User: What surface does this nanobody cover on its target, glutathione peroxidase from Bacteriovorax stolpii?

Target: MKGDIYQFELNNQDHEKFSLEEYRGKTFMIVNVTSDCTMTYQDKKLEKLYQKYKDQGLHILAIPSSNFNTVSGQNLKHYSFPVAEEVSVRGKNQHPLYDYLTHEAPEAVEQFYSIAKKAFIAQKMDEGMVTDVLWNYEKFLIGKDGEIIQRFSSEIEPDDSRIARAIEGQILF

Starting nanobody: EVQLVESGGGLVQAGGSLRLSCVASGIISSNQFLAWYRQPPGNERDWVATIWRGNTVYADSVKGRFTVSRDNAKNTLYLQMNSLEPEDTATYYCWDKNRSIWGQGTLVTVSS

Modelled complex:
Amino acid sequence: MKGDIYQFELNNQDHEKFSLEEYRGKTFMIVNVTSDCTMTYQDKKLEKLYQKYKDQGLHILAIPSSNFNTVSGQNLKHYSFPVAEEVSVRGKNQHPLYDYLTHEAPEAVEQFYSIAKKAFIAQKMDEGMVTDVLWNYEKFLIGKDGEIIQRFSSEIEPDDSRIARAIEGQILF
Amino acid sequence: EVQLVESGGGLVQAGGSLRLSCVASGIISSNQFLAWYRQPPGNERDWVATIWRGNTVYADSVKGRFTVSRDNAKNTLYLQMNSLEPEDTATYYCWDKNRSIWGQGTLVTVSS
Repeated sequence: MKGDIYQFELNNQDHEKFSLEEYRGKTFMIVNVTSDCTMTYQDKKLEKLYQKYKDQGLHILAIPSSNFNTVSGQNLKHYSFPVAEEVSVRGKNQHPLYDYLTHEAPEAVEQFYSIAKKAFIAQKMDEGMVTDVLWNYEKFLIGKDGEIIQRFSSEIEPDDSRIARAIEGQILF
Repeated sequence: EVQLVESGGGLVQAGGSLRLSCVASGIISSNQFLAWYRQPPGNERDWVATIWRGNTVYADSVKGRFTVSRDNAKNTLYLQMNSLEPEDTATYYCWDKNRSIWGQGTLVTVSS
């Protein structure tokens, strides 16, 4: 619900705790990124999105996960926006933030949507729900009041006009 | 840099069959999330079928008529299309989700 998101805590890359309270009153986007060094295809686009809107009030928080990795290993992603310490975004050890996000926004803006495809992915992953995060690079846009404005599936890339329109609806020009 | 190249499209009469191929210039394994999509003339690209970790799933409109498969030794994804209908007319694309790359497409035209 409104304001509940600010109570969630994460660790930064120095293993120091921080609260989403830092984002109160701000428009921000939460994106699960991969620690898999072979999957980098949205990273440049995320950076470009941030550079386009940062001076208009957009914040981005990257949250690494290994849930969808095909190779083992840690690869610290470097962006000009903050990166949290790795968490699990689905399954048995799902971080409470992702439990909240996916229950409050169980449906995403999608491209190439199919219920059968989502069920297929959920079945082949783990104990998680079909409404949980299904792949790397899902985006949750959070408004200035802490409300989840829109969830975007991984297939909606950062340069998609639907993301730009949602961001612009939340920030002043 | 890995590329995907589709082939096997063409003109076929309704009720006919075609087999599409998608050859990758890199390794395809069971961990690659591979899919076929299609774009009918003047329309958006629609999902057709997915193969991942030895399992397949199909859009309702093609279920029972199309079969997706792969040959990892040949780095090739296949789409066997049977009982083709004029509504199957589209440019068919293969997609590798892990790499986020598309092929350039192969046109299938189904005449009545």

Reply: The site of interest is a helical stretch and its neighbouring loops, though the starting design has no reliable placement on the target. All structures and binding effects here are computed and would need checking by experiment. Nanobody numbering is sequential along the chain.

User: Binder Val57 in CDR2 and Ser100 in CDR3 have no defined contacts. Is the V57R/S100T version better than the start?

Reply: No, it's predicted to be a poorer binder. Its position remains uncertain, so contacts can't explain why. The start remains the current lead.

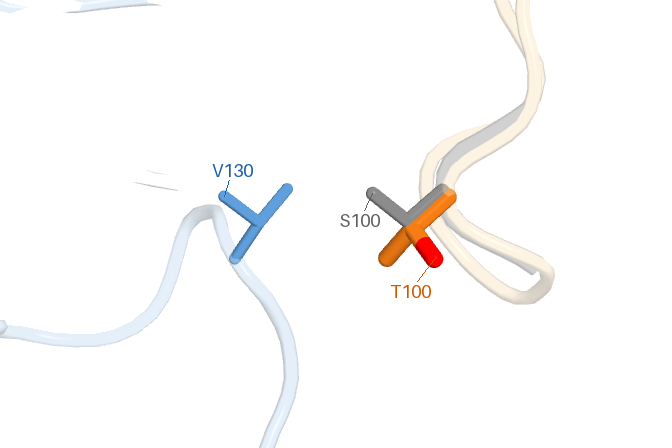
S100T near target Val130, with the old binder overlaid on the new pose; old side chains are gray, new ones orange and target residues blue. Throughout, dashed lines are the polar contacts of just the one model drawn; the text counts only contacts that most of the models share.

User: Binder Asn98 in CDR3 also lacks defined partners. Is N98I likely to strengthen binding?

Reply: No, it probably weakens it. The model again finds no dependable pose to interpret.

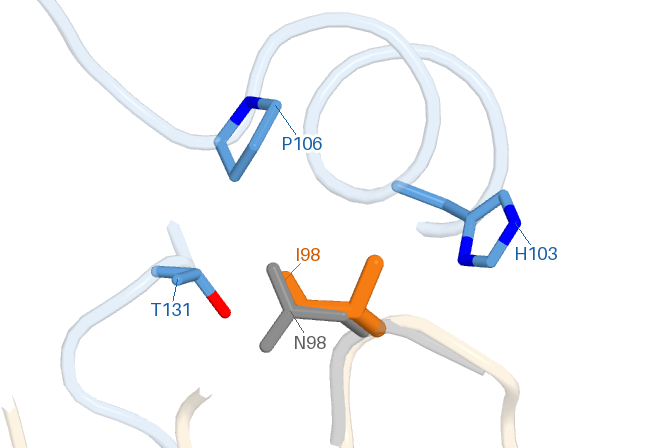
N98I near target His103, Pro106 and Thr131, with the old binder overlaid on the new pose.

User: True or false: S100W, replacing the binder's unplaced Ser100, would outperform the current lead.

Reply: True, by a wide predicted margin, and it becomes the current lead. The nanobody now settles, with Trp100 against the target's Tyr41, Ser154, Glu155 and Glu157 and hydrogen-bonded to Glu157. A broad ring with an NH donor probably provides an anchor that serine and threonine are too small to supply.

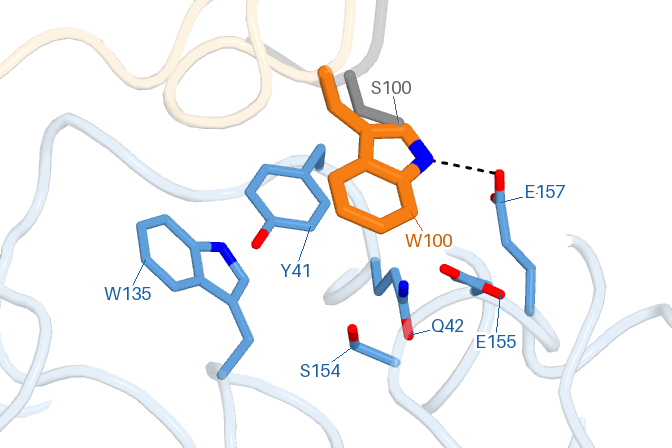
S100W with target Tyr41, Ser154, Glu155 and Glu157.

User: In CDR3, Lys97 rests on target Trp135 and Arg99 grazes target Tyr41. Would K97Q/R99I hurt binding?

Reply: No, it's predicted to help, and both mutations are carried forward. Gln97 and Ile99 keep the same partners, so contacts don't explain the gain. Shedding two positive charges may suit this aromatic patch, but neither mutation can be credited alone.

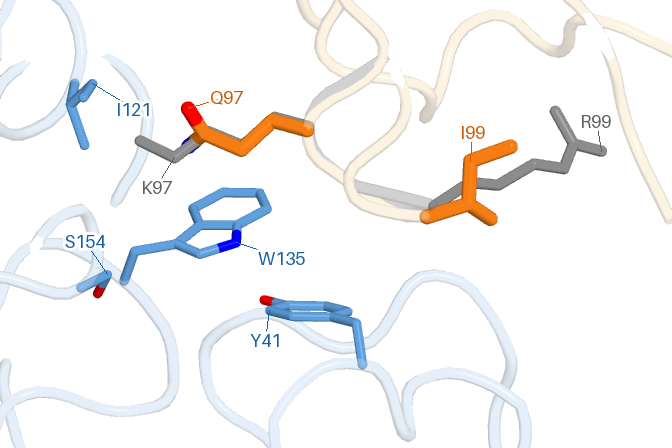
K97Q/R99I with target Tyr41 and Trp135.

User: Binder Asn98 now lies against target Met39 and Thr70. Is the N98S version a better binder?

Reply: No, it's predicted to be much poorer. Ser98 only brushes the target's Met39, Tyr41, Thr70 and Trp135. Serine seems too short to fill this space, and new contacts from binder Trp47 and Gln97 don't compensate.

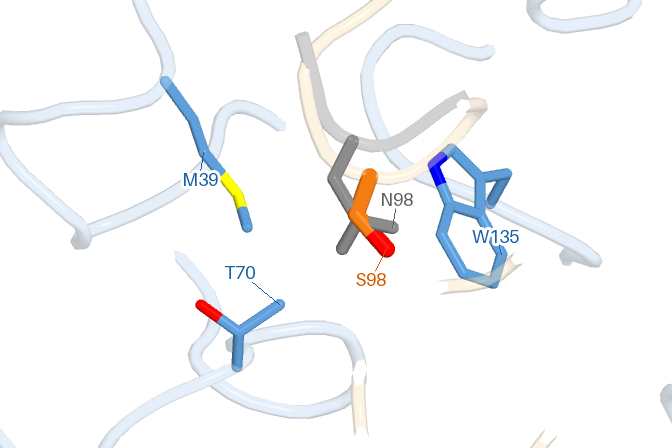
N98S with target Met39, Thr70 and Trp135.

User: In CDR2, Trp52 covers the target's Phe120, Ile121, Lys124, Met125 and Trp135, while Asn55 touches Phe120 and Lys124, hydrogen-bonding to the lysine. Is W52M/N55D likely to strengthen binding?

Reply: No, it probably weakens it. Asp55 forms a salt bridge with target Lys124, but Met52 reaches only Phe120 and Lys124, and binder Arg53 loses its hydrogen bond to that lysine's backbone. Those losses may outweigh the charge pair.

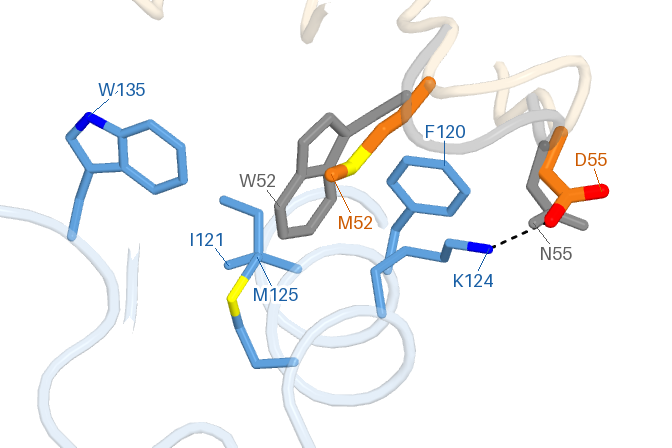
W52M/N55D with target Phe120, Ile121, Lys124, Met125 and Trp135.

User: True or false: W52M/N98S, altering the binder's broad Trp52 contact and Asn98's contact with target Met39 and Thr70, would outperform the current lead.

Reply: False, it's expected to underperform badly. No clear pose survives, perhaps because two loops lose packing at once.

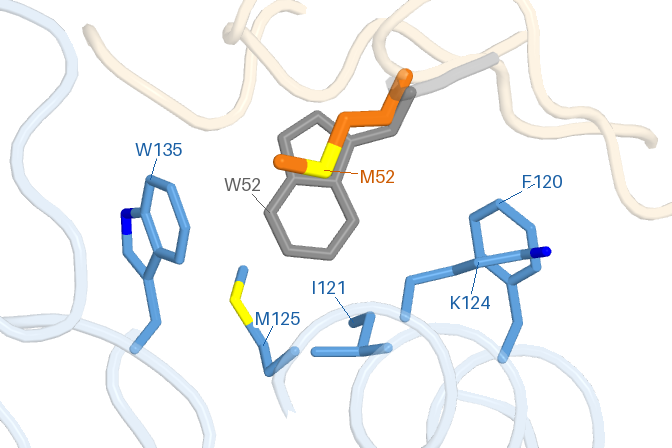
W52M with target Phe120, Ile121, Lys124, Met125 and Trp135.

User: Would N55F/N98I hurt? It replaces the binder asparagines touching target Phe120 and Lys124, and Met39 and Thr70, respectively.

Reply: Yes, it's predicted to hurt severely, and the placement becomes uncertain. Phenylalanine can't accept the lysine's hydrogen bond and branched isoleucine may fit poorly, though their effects can't be separated.

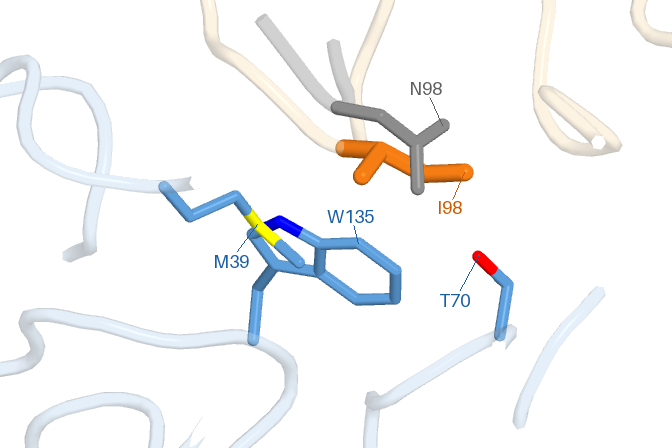
N98I with target Met39, Thr70 and Trp135.

User: Binder Gln97 sits on target Trp135, and Ile99 skims target Tyr41. Is the Q97L/I99R version a better binder?

Reply: No, it's modelled as far poorer, with no stable placement. The lost polar amide or the restored positive charge could be responsible.

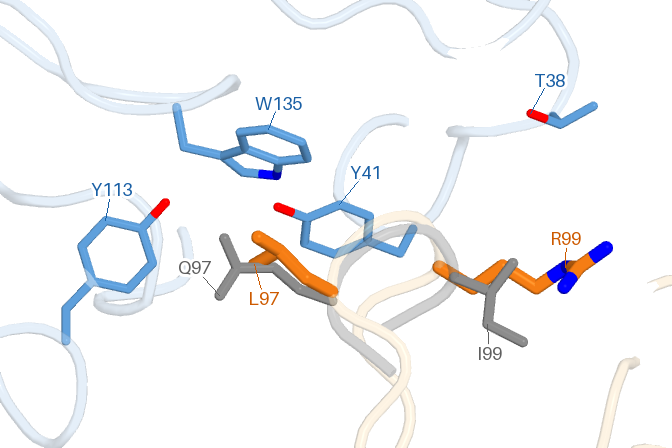
Q97L/I99R with target Tyr41, Tyr113 and Trp135.

User: Phe33 in CDR1 contacts target Ile121 and Trp135, and binder Asn98 still meets target Met39 and Thr70. Is F33L/N98D likely to strengthen binding?

Reply: No, it probably weakens it greatly. Both new residues touch target Trp135, Asp98 with a hydrogen bond, but the nanobody shifts. Binder Arg53 loses its backbone bond and Val57 leaves target Ala116. One new hydrogen bond apparently can't pay for a disturbed fit.

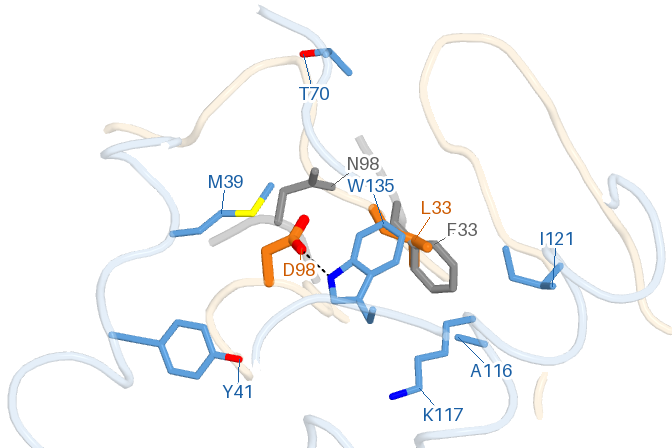
F33L/N98D with target Met39, Thr70, Ile121 and Trp135.

User: Arg53 in CDR2 hydrogen-bonds to the backbone of target Lys124. True or false: R53D would outperform the current lead.

Reply: False, it's predicted to fall far behind. Asp53 finds no lasting partner, the pose moves, and binder Trp52 leaves target Ile121, Met125 and Trp135. In this arrangement, the arginine probably holds the tryptophan's loop in place.

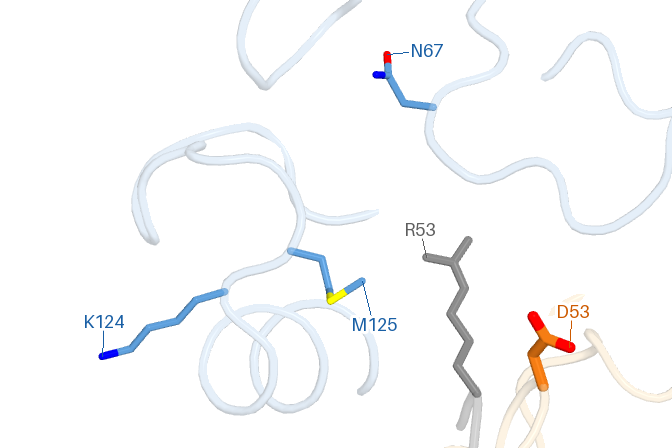
R53D with target Asn67, Lys124 and Met125.

User: Would N55D alone hurt, given binder Asn55's contact with target Phe120 and hydrogen bond to Lys124?

Reply: No, it's predicted to help, and it becomes the current lead. Asp55 keeps both partners and forms a salt bridge with the lysine, the likely source of the gain. The packing also rearranges: binder Phe33 gains target Phe120, Lys124 and Met125, while binder Trp52 gives up Ile121, Met125 and Trp135. This points to W52M as the liability in the earlier W52M/N55D pair.

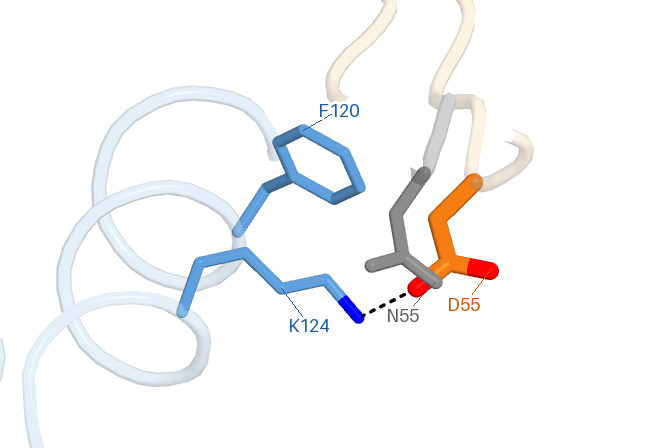
N55D with target Phe120 and Lys124.

User: Binder Trp52 now touches only target Phe120 and Lys124, and Gln97 rests on target Trp135. Is the W52K/Q97M version a better binder?

Reply: No, it's predicted to be much poorer, and its pose is unresolved. A lysine could repel target Lys124, and methionine lacks glutamine's amide, so either might contribute.

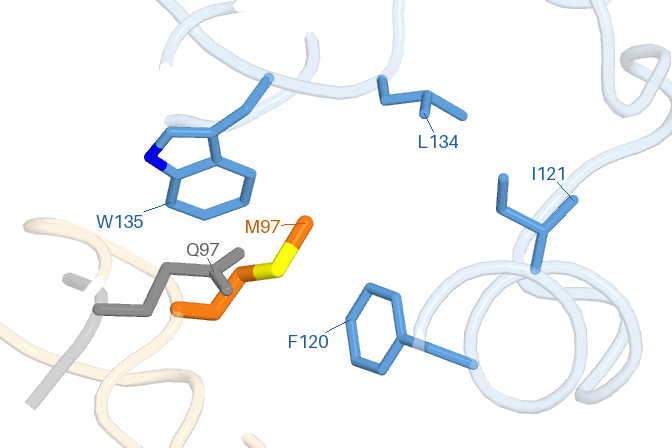
Q97M with target Phe120, Ile121, Leu134 and Trp135.

User: Is Q97L alone, at that same contact with target Trp135, likely to strengthen binding?

Reply: No, it probably weakens it sharply, leaving no trustworthy pose. Touching an aromatic ring doesn't necessarily call for a hydrophobic residue. Glutamine's polar tip or slimmer shape may matter here.

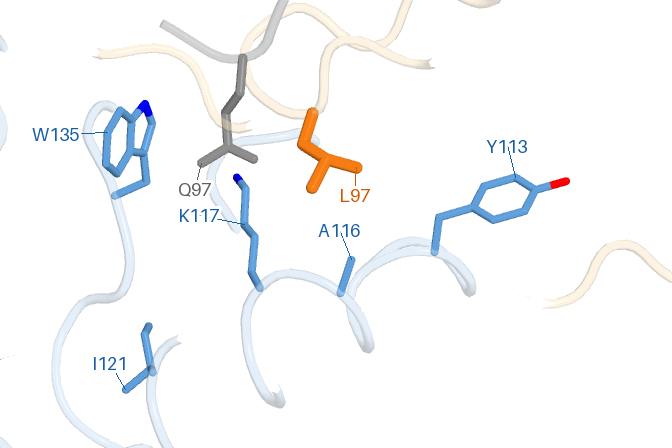
Q97L with target Tyr113, Lys117, Ile121 and Trp135.

User: Binder Arg53 now has no steady partner, and Asn98 leans on target Trp135. True or false: R53D/N98S would outperform the current lead.

Reply: False, it's expected to underperform. Asp53 grazes target Lys124, and Ser98 makes only faint contacts. Binder Trp52 regains target Ile121 and Met125 and forms a backbone hydrogen bond to Lys124, while binder Phe33 loses Phe120, Lys124 and Met125. Serine is a plausible cause, given its earlier showing alone.

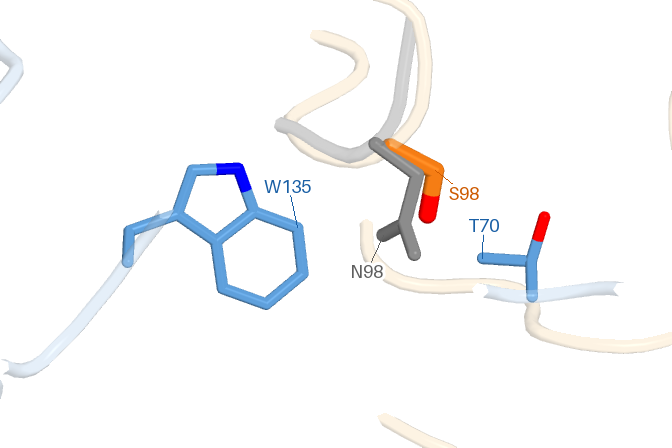
N98S with target Thr70 and Trp135.

User: Binder Phe33 spans the target's Phe120, Ile121, Lys124, Met125 and Trp135. Would F33I hurt?

Reply: Yes, the predicted loss is large. Ile33 retains only Trp135, although binder Trp52 picks up Ile121 and Met125. This broad hydrophobic patch seems to need a flat ring's reach.

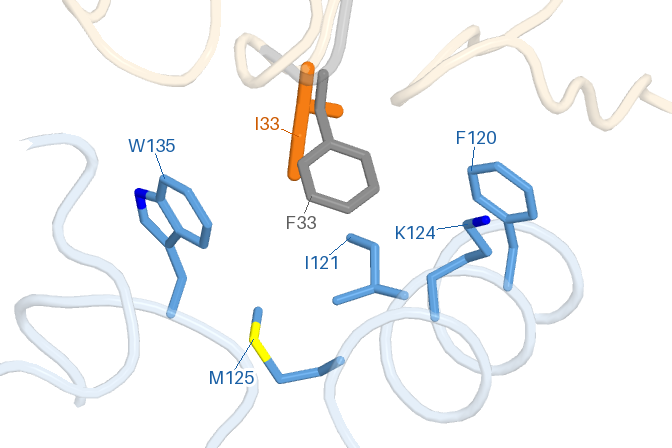
F33I with target Phe120, Ile121, Lys124, Met125 and Trp135.

User: Ile51 in CDR2 has no persistent target contact, while Asp55 touches target Phe120 and pairs with Lys124. Is the I51V/D55N version a better binder?

Reply: No, it's computed to be far poorer. Val51 makes no steady contact either, the salt bridge reverts to a hydrogen bond, and binder Phe33 again loses target Phe120, Lys124 and Met125. That fits the value of the charge, though valine may add to the cost.

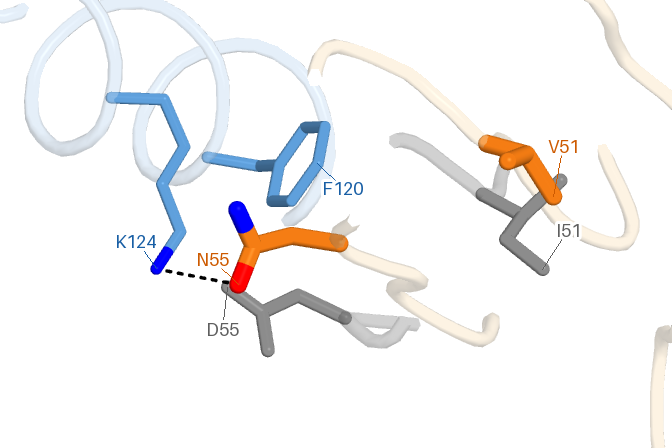
I51V/D55N with target Phe120 and Lys124.

User: Binder Trp52 touches target Phe120 and Lys124, and Arg53 still lacks a steady partner. Is W52M/R53D likely to strengthen binding?

Reply: Yes, the predictions favor it, and both mutations are kept. Met52 holds the same partners, Asp53 brushes target Lys124, and binder Asn98 and Trp100 gain packing against target Thr70 and Glu157, respectively. With binder Phe33 covering the hydrophobic patch and the arginine's bond already gone, a slimmer residue and an acid near the lysine may now fit well together. Neither is tested alone in this background.

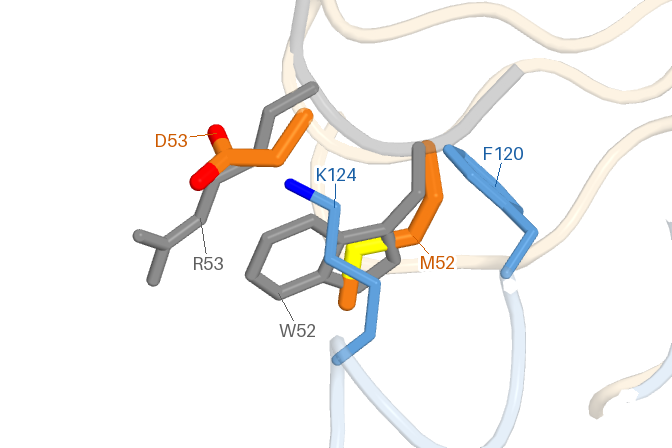
W52M/R53D with target Phe120 and Lys124.

User: Which design is best overall?

Reply: The one carrying W52M/R53D/N55D/K97Q/R99I/S100W. It has a confidently modelled interface and is predicted to bind far better than the start.

Final nanobody: EVQLVESGGGLVQAGGSLRLSCVASGIISSNQFLAWYRQPPGNERDWVATIMDGDTVYADSVKGRFTVSRDNAKNTLYLQMNSLEPEDTATYYCWDQNIWIWGQGTLVTVSS

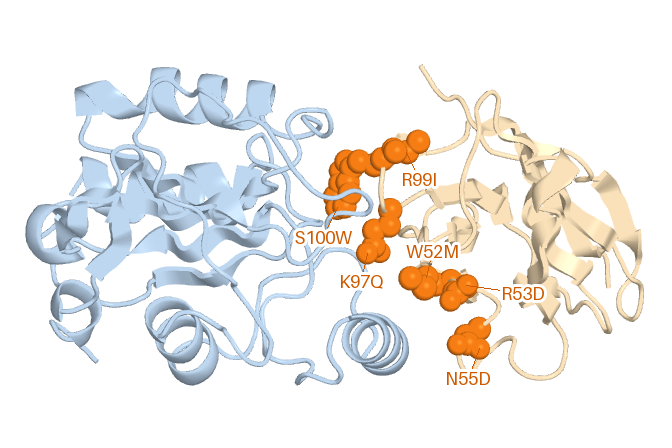
The final complex, with the target pale blue, the binder pale orange and side chains that differ from the start as orange spheres.

User: What does this target want from a binder?

Reply: The predictions favor two aromatic anchors and a charge pair. Binder Trp100 lies against the target's Tyr41, Trp135 and loop residues Ser154, Glu155 and Glu157, hydrogen-bonding to the last. Binder Phe33 covers the target's helix at Phe120, Ile121, Lys124 and Met125, along with Trp135. Binder Asp55 supplies the negative charge opposite target Lys124.

Beside target Trp135, they favor neutral amides, the binder's Gln97 and Asn98, with Ile99 against target Met39. The binder's framework contributes too, though its residues go untested: Tyr37, Arg45 and Trp102 meet target Phe112, and Tyr37 and Trp47 contact target Lys117.

They argue against swapping the binder's ring at 33 for an aliphatic residue, placing leucine at 97, shortening 98 to serine or removing the charge at 55. Positions 52 and 53 depend on context: methionine and aspartate are favored as a pair alongside Asp55, but each is disfavored when introduced without the other.